Side-chain changes in a minibinder against a Myrmicinae MADF domain-containing protein

The target, possibly a single domain of this MADF domain-containing protein: MSSCKQKEKQKWTKEAILCLIEAYKEEPCLYAVNTPNYHNKHLRSEALKRVCAAVSMYRPETVESECTAKFHNLRNQFNIENKKINSSIKSGIGTNDVSMKI

The starting 81-residue minibinder: GPEERYAFIEDDEDDALIVMDDDGEVKLFIDKDTKTAELADGTTVRLKDPSDIAERLTADLKRAGYSAAFDFEAFLRPFAQ

A model of the two together, with the target as the first chain:
């Protein structure tokens, strides 16, 4: 009867969130859009496996899709706050895409 | 640059507040459920009442111009046990 039921999301604790951020930081191919490795599906898949493995030590049974979804949500909130700060100086302040930004 | 800026993330799903610099270093992590704050050097502070801490942090960071010299430990002092 409950074929559409989904499990409730497990809370992301501090340790898991910090682990996710650090693990992504070590994988530039997941965010550095102007590098060749960003377009390499194999390297990105292997990088995401490493991220998920690291996060799973703090948040058991975490799957890769949860890691990408959580990182995306954090990045979206980060970008919203940066827009507020950078609204008056938005042109000409680009940084190299290889630098880590959430 | 000489004017570093912090980004402030409110994680509503997990009741967390996160301050990061441009290099992705977490400078402050507040967990409102456990009432704890962790500084970049690993120092952990237990909080008495973090209910308005997000508003206070936002105000103090703006007042300081998001300066790299912002003193997160001093900010936490009124909230600390």
């Amino acid at each position: 009867m409950s074929s559409c039921k989904q499990k409730e999301k497990q809370k992301w604790t501090k340790e898991a969130i910090l682990c996710l951020i650090e693990a992504y930081k070590e994988e530039p191919c997941l965010y550095a859009v102007n590098t060749p490795n960003y377009h390499n599906k194999h390297l990105r898949s292997e990088a995401l496996k490493r991220v998920c493995a690291a996060v799973s030590m703090y948040r058991p049974e975490t799957v890769e899709s949860e890691c990408t979804a959580k990182f995306h949500n954090l990045r979206n909130q980060f970008n919203i706050e940066n827009k507020k700060i950078n609204s008056s100086i938005k042109s000409g302040i680009g940084t190299n895409d290889v630098s880590m930004k959430i | 640059g000489p004017e570093e800026r912090y980004a402030f993330i409110e994680d509503d799903e997990d009741d967390a507040l996160i301050v990061m610099d441009d290099d992705g270093e977490v400078k402050l992590f507040i967990d409102k459920d456990t009432k704890t704050a962790e500084l970049a050097d690993g120092t952990t502070v237990r909080l008495k009442d973090p209910s308005d801490i997000a508003e206070r942090l936002t105000a103090d960071l703006k007042r300081a111009g998001y300066s790299a010299a912002f003193d997160f430990e001093a900010f936490l002092r009124p909230f600390a046990q």

The site is mostly helical. Target W12, I17, L18, I21, L74, F78 and I85 offer hydrophobic surface, while target K11, K14 and K70 pair with acidic binder residues. All structures and outcomes here come from a structure prediction model rather than measurement, and real binding may differ. Each candidate is built on the best design so far, the current lead, and compared with it. Mutations are always in the binder.

The first candidate combines the loop mutations D14A and V26I. D14 lies against target W12, hydrogen-bonds to its backbone and forms a salt bridge with target K70, while V26 touches target L18. The pair is predicted to strengthen binding greatly and becomes the current lead. The binder shifts, A14 still rests on W12, and binder E13 takes over the polar work with a backbone hydrogen bond to W12 and a salt bridge to K70. The larger I26 reaches target K14 as well as L18. Removing one of two adjacent acids may let the loop settle better.

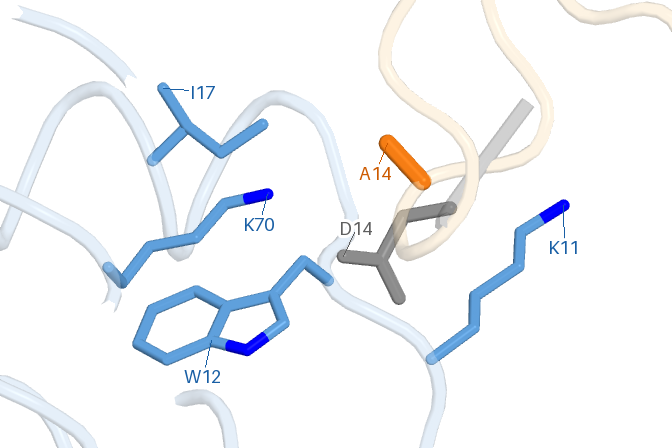
D14A beside target K11, W12, I17 and K70, with the old side chain gray, the new one orange and target residues blue. Only one of the repeated predictions is pictured each time, with dashes for its possible hydrogen bonds; a bond that most other predictions lack is treated as absent in the text.

Next come D21L, D23Y and E38I. Strand residue D21 grazes target F78, loop residue D23 has a backbone hydrogen bond to target K25, and strand residue E38 forms a salt bridge with target K14. This set is expected to reduce affinity. Y23 nestles among target I21, F71, L74, R75 and F78, but the binder shifts, losing the K14 salt bridge and E13's backbone bond to target W12. The new packing apparently cannot repay those losses.

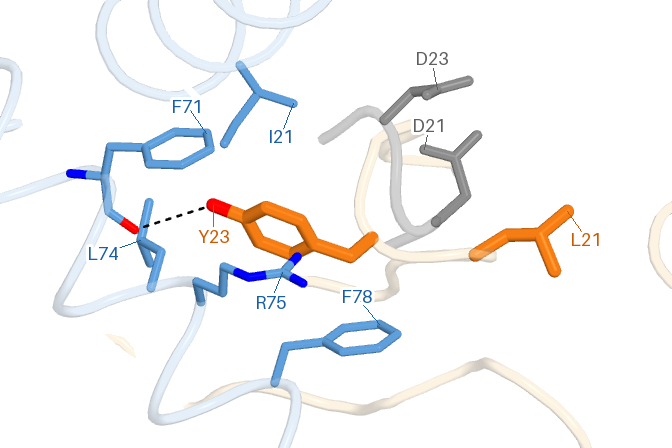
D23Y and D21L near target I21, F71, L74, R75 and F78, with the old binder laid onto the new pose.

Y6S and I9F both alter the first strand, where Y6 brushes target I85 and I9 sits against target Q77. They are predicted to be very damaging. The binder can no longer be placed reliably, so no contacts explain the result, though a rigid ring may fit poorly where isoleucine sat.

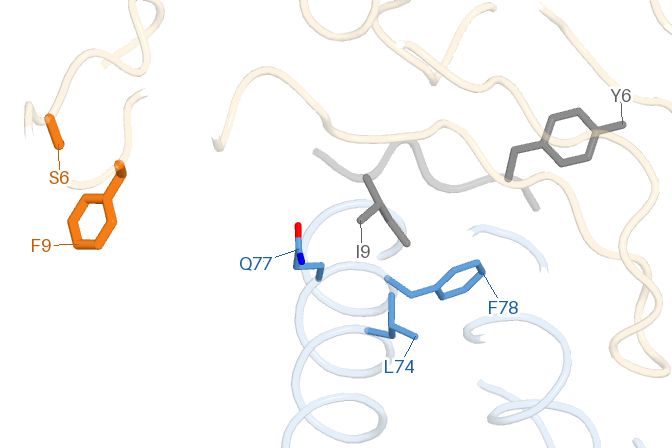
I9F and Y6S laid onto the earlier pose, near target L74, Q77 and F78.

Another candidate carries G1W, I26K and L39Q. G1 has no stable contact, I26 rests on target K14 and L18, and strand residue L39 only skims K14. Binding is predicted to weaken sharply, with no dependable placement. One plausible cause is that K26 puts a positive charge beside a target lysine and leucine.

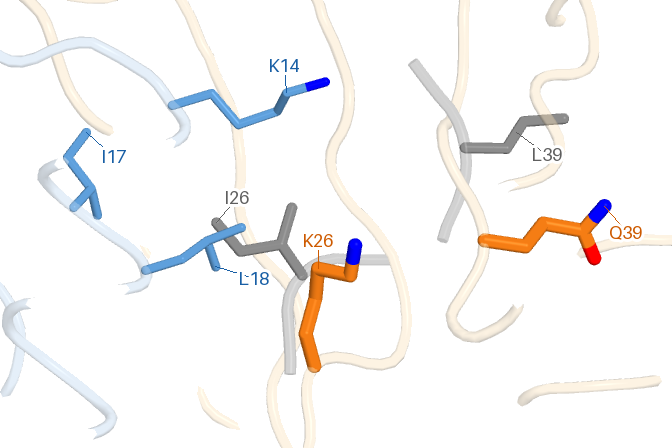
I26K and L39Q with target K14, I17 and L18.

P2T, I9H and A14M change an N-terminal proline without a steady partner, the isoleucine on target Q77 and the alanine on target W12. Together they are expected to hurt badly. The complex becomes uncertain, so it is only a guess that histidine is too polar or methionine too long.

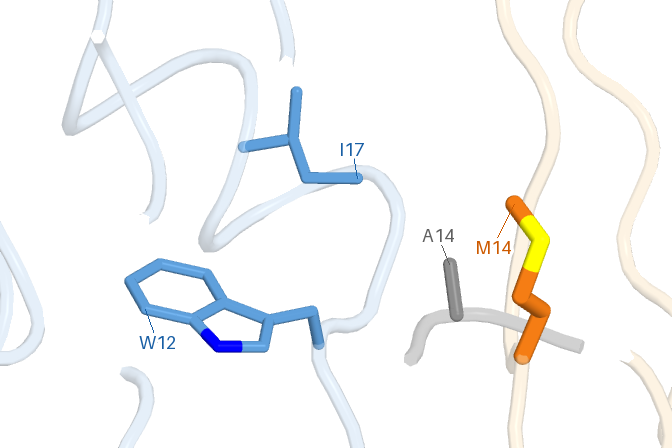
A14M laid onto the earlier pose, beside target W12 and I17.

R5S, E13M and M20V follow. R5 lightly touches target F78 and N82, E13 holds target W12 and K70, and M20, on the second strand, lies against target I21 and I102. The combination is predicted to be highly deleterious, and no clear binding mode emerges. Methionine cannot keep the K70 salt bridge and valine has less reach, so either could contribute.

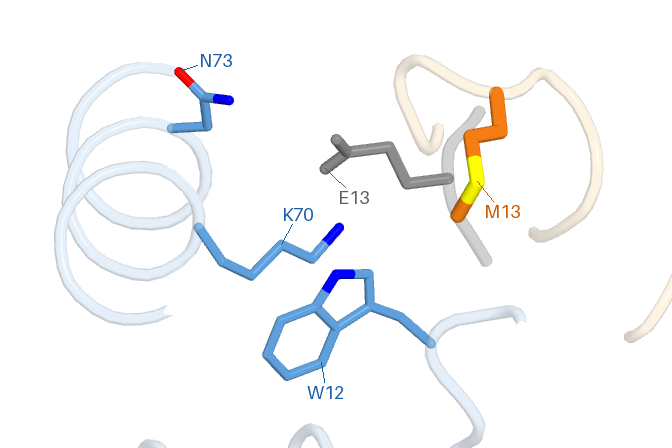
E13M laid onto the earlier pose, near target W12, K70 and N73.

Y6F and D33N change residues in marginal contact with target I85 and K11, respectively. The pair is predicted to weaken binding. F6 gains a backbone hydrogen bond to target N82 and binder I9 picks up target F78, while loop residue N33 has no steady partner. These contacts do not explain the decline, although losing a negative charge near K11 might matter.

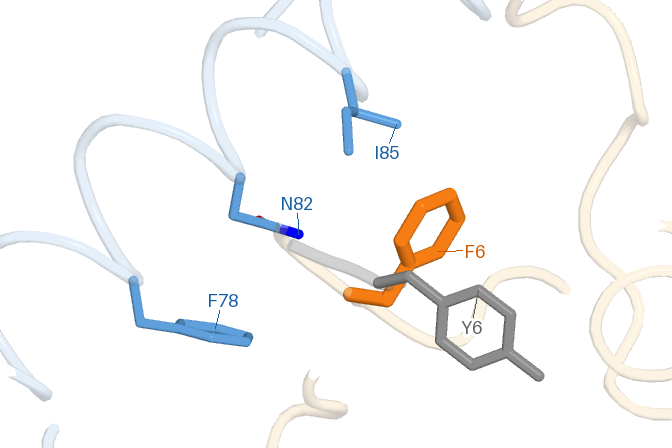
Y6F with target F78, N82 and I85.

The next candidate joins A14L, I18F and D22N. A14 touches target W12, strand residue I18 grazes target I17, and loop residue D22 leans on target F78. These mutations are expected to reduce affinity greatly. No trustworthy arrangement is found, possibly because the two enlarged side chains crowd the interface.

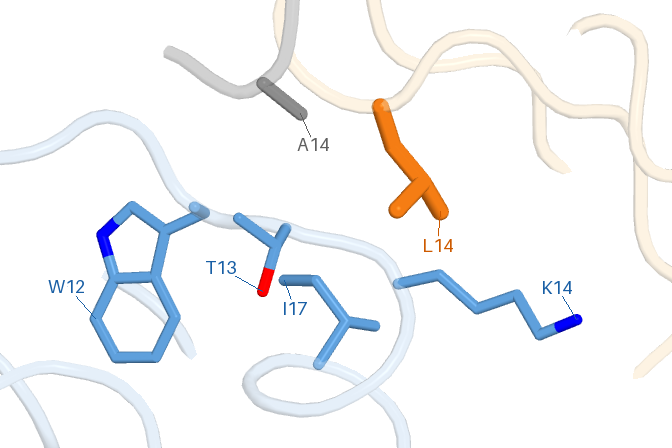
A14L beside target W12, T13, K14 and I17.

D23R comes with F75E. D23 makes its backbone hydrogen bond to target K25, and F75, in the binder's second helix, has no lasting target contact. The pair is predicted to be beneficial and joins the current lead. R23 keeps the backbone bond despite sitting near the like charge of target K101. Elsewhere, binder E3 meets target V98, and binder E4 touches target I85 and makes a backbone hydrogen bond to target N82, while binder Y66 leaves I85. The gain may come from this N-terminal engagement, though how either mutation would cause it is unclear.

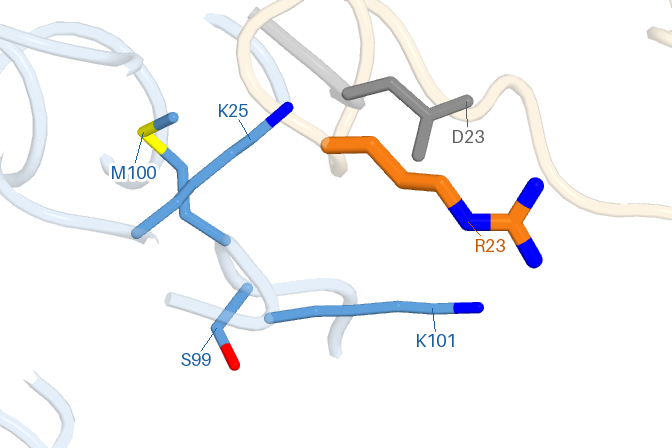
D23R with target K25, S99, M100 and K101.

D22L and S67Q both fall in loops. D22 now lies against target F78 and K101, holding the latter through a backbone hydrogen bond and a salt bridge, whereas S67 has no steady partner. The change is expected to hurt considerably. L22 makes only glancing contacts, the binder shifts, and E3 and E4 lose their new contacts. Aspartate probably helps hold the target's C-terminal tail in a way leucine cannot.

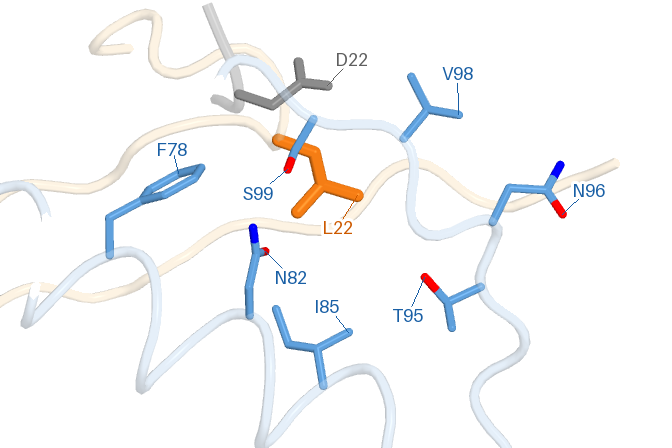
D22L near target F78, N82, I85, V98 and S99.

E3N and D11N each replace an acid with an amide. E3 rests on target N96 and V98, and D11, on the first strand, pairs with target K70. Much weaker binding is predicted. N11 hydrogen-bonds to K70 and the backbone of target W12, but N3 disengages and binder E4 releases target N82, I85 and N86. Neutral hydrogen bonds seem a poor trade for the salt bridge and N-terminal contacts.

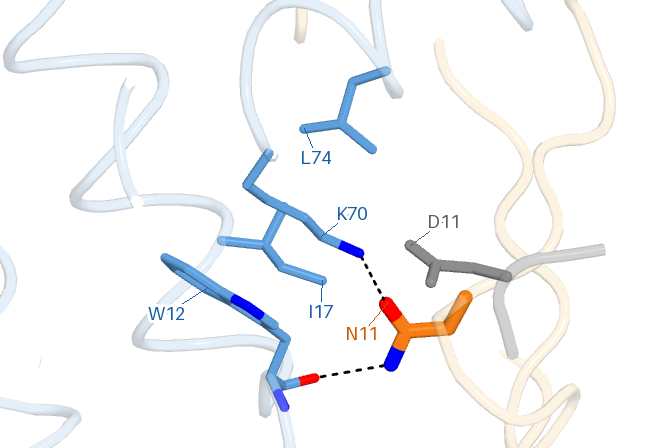
D11N with target W12, I17, K70 and L74.

A14D and D22W restore the original aspartate beside target W12 and replace the one holding target F78 and K101. This is predicted to be severely damaging, leaving the binder's position unresolved. Tryptophan cannot pair with the lysine's charge and may be too bulky, but the reversion could also be responsible.

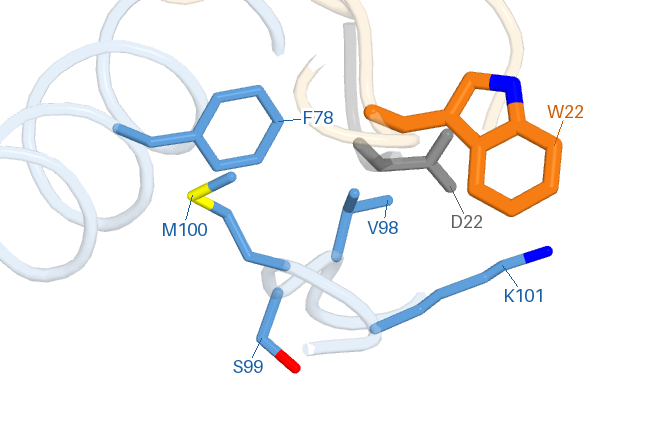
D22W laid onto the earlier pose, near target F78, V98, S99, M100 and K101.

M20L, D21S and D31E all sit on strands. M20 touches target I21 and M100, D21 skims target F78 and M100, and D31 forms a salt bridge with target K11. The trio is expected to enhance affinity and is carried into the current lead. L20 lies against F78 and M100, S21 still brushes F78, and E31 keeps the salt bridge, though binder E25 loses one with target K25. Leucine may fit this hydrophobic patch better, and serine removes a charge from its edge.

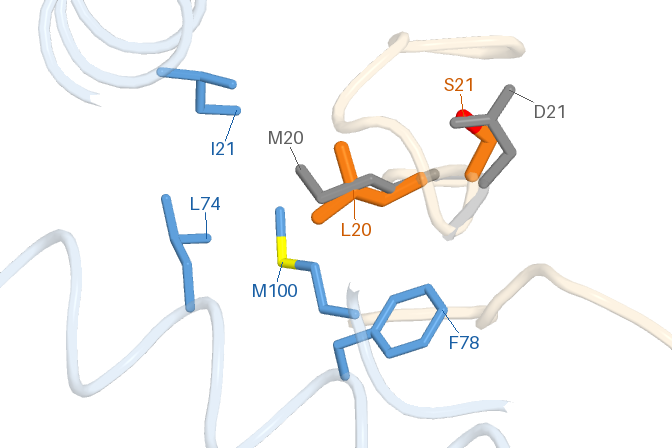
M20L and D21S with target I21, L74, F78 and M100.

E10D is tried alongside A14D. E10, on the first strand, makes a backbone hydrogen bond to target Q77, and A14 rests on target W12. The two are predicted to weaken binding substantially. D10 hardly reaches Q77. D14 regains its bonds to target W12 and K70, but binder E13 loses its backbone bond to W12, suggesting that the neighboring acids compete for one site.

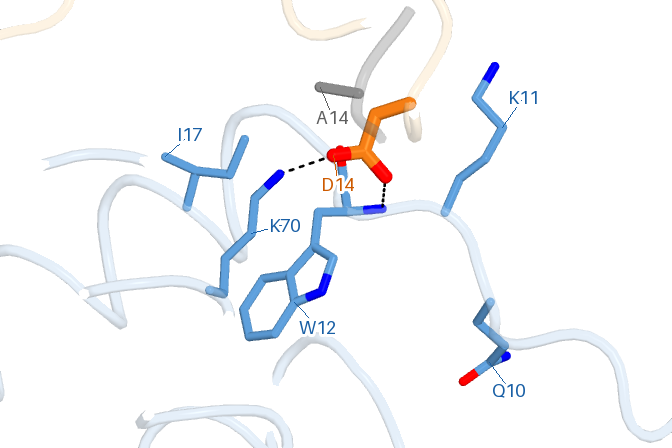
A14D beside target Q10, K11, W12, I17 and K70.

E10H and D33Y put rings at the position bonded to target Q77 and the one grazing target K11. Their effect is predicted to be strongly deleterious. H10 loses the backbone bond, Y33 finds no stable partner, and binder E3 and E4 lose contacts. Removing two acids may lessen attraction to this lysine-rich site or unsettle the first strand.

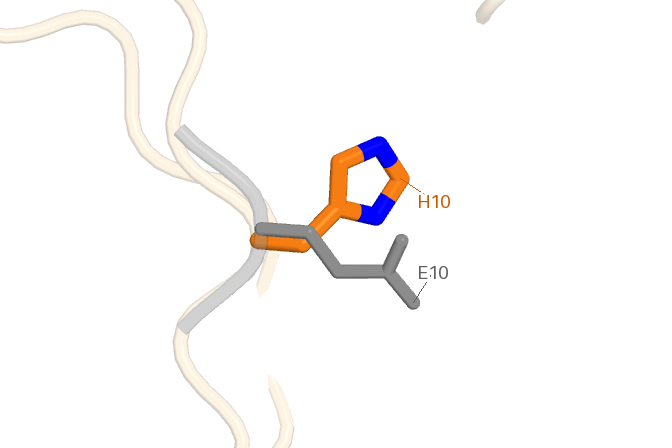
E10H, with no target residue close enough to be drawn.

I9V and L20I change two residues that share target F78, with I9 also on target Q77 and L20 on target M100. A large drop in affinity is expected. V9 keeps only Q77, I20 touches F78 and target I102, and N-terminal contacts are lost again. Length and branching seem to matter around F78, beyond hydrophobicity alone.

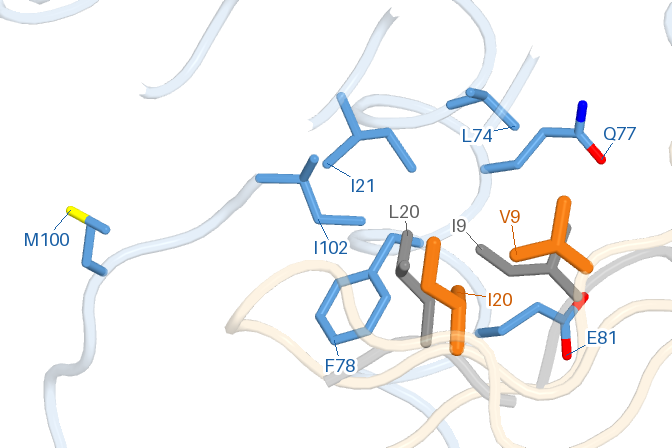
I9V and L20I near target Q77, F78, M100 and I102.

E13D, S21R and G24M make up another candidate. E13 grips target W12 and K70, S21 brushes target F78, and loop residue G24 skims target I21 and M100. The set is expected to hurt greatly, and the model settles on no convincing complex. Aspartate may be too short at 13, or the larger residues may crowd the hydrophobic patch.

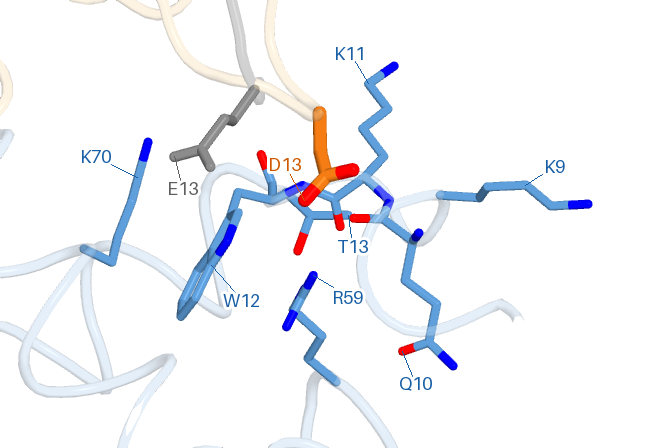
E13D laid onto the earlier pose, near target K9, K11, W12 and K70.

F8N and E10Y lie on the first strand, where F8 lightly touches target E81 and I85 and E10 bonds to target Q77. They are predicted to be highly damaging. N8 only grazes E81, Y10 loses the backbone bond, and binder E3 and E4 lose contacts, although binder D33 gains a salt bridge with target K11. A less well seated strand could account for this.

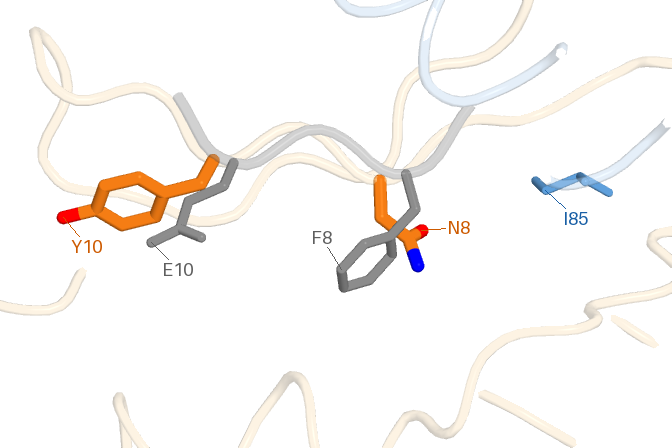
F8N and E10Y with target I85.

The best design overall carries D14A, M20L, D21S, D23R, V26I, D31E and F75E. Its modelled interface is confident, and it is predicted to bind far more strongly than the start.

Its sequence: GPEERYAFIEDDEADALIVLSDRGEIKLFIEKDTKTAELADGTTVRLKDPSDIAERLTADLKRAGYSAAFDFEAELRPFAQ

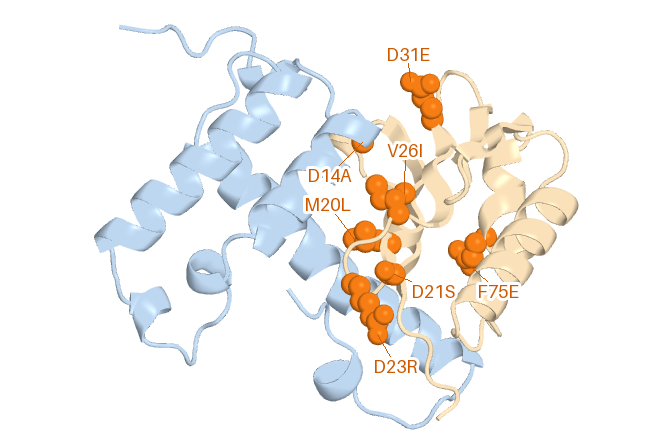
The final complex, with the target pale blue, the binder pale orange and side chains that differ from the start as orange spheres.

The predictions favor a binder with a closely fitted hydrophobic center and acids facing the target's lysines. Binder A7, I9 and L20 gather around target F78, small A14 sits on target W12, and I26 covers target K14 and L18. Binder D11 and E13 pair with target K70, E31 with target K11, and E38 with target K14. Backbone hydrogen bonds tie binder E13 to target W12, E10 to target Q77, D22 to target K101, R23 to target K25, and E4 and Y6 to target N82.

Because mutations always came in groups, advice on single positions is an inference. The predictions favor keeping glutamate at binder positions 10 and 13, aspartate at 11 and 22, and the N-terminus against target I85 and V98. They disfavor rings or a shorter side chain at binder position 9, bulk or an acid at 14, a positive charge at 26, and extra hydrophobic contact gained at the expense of the backbone bonds and salt bridges.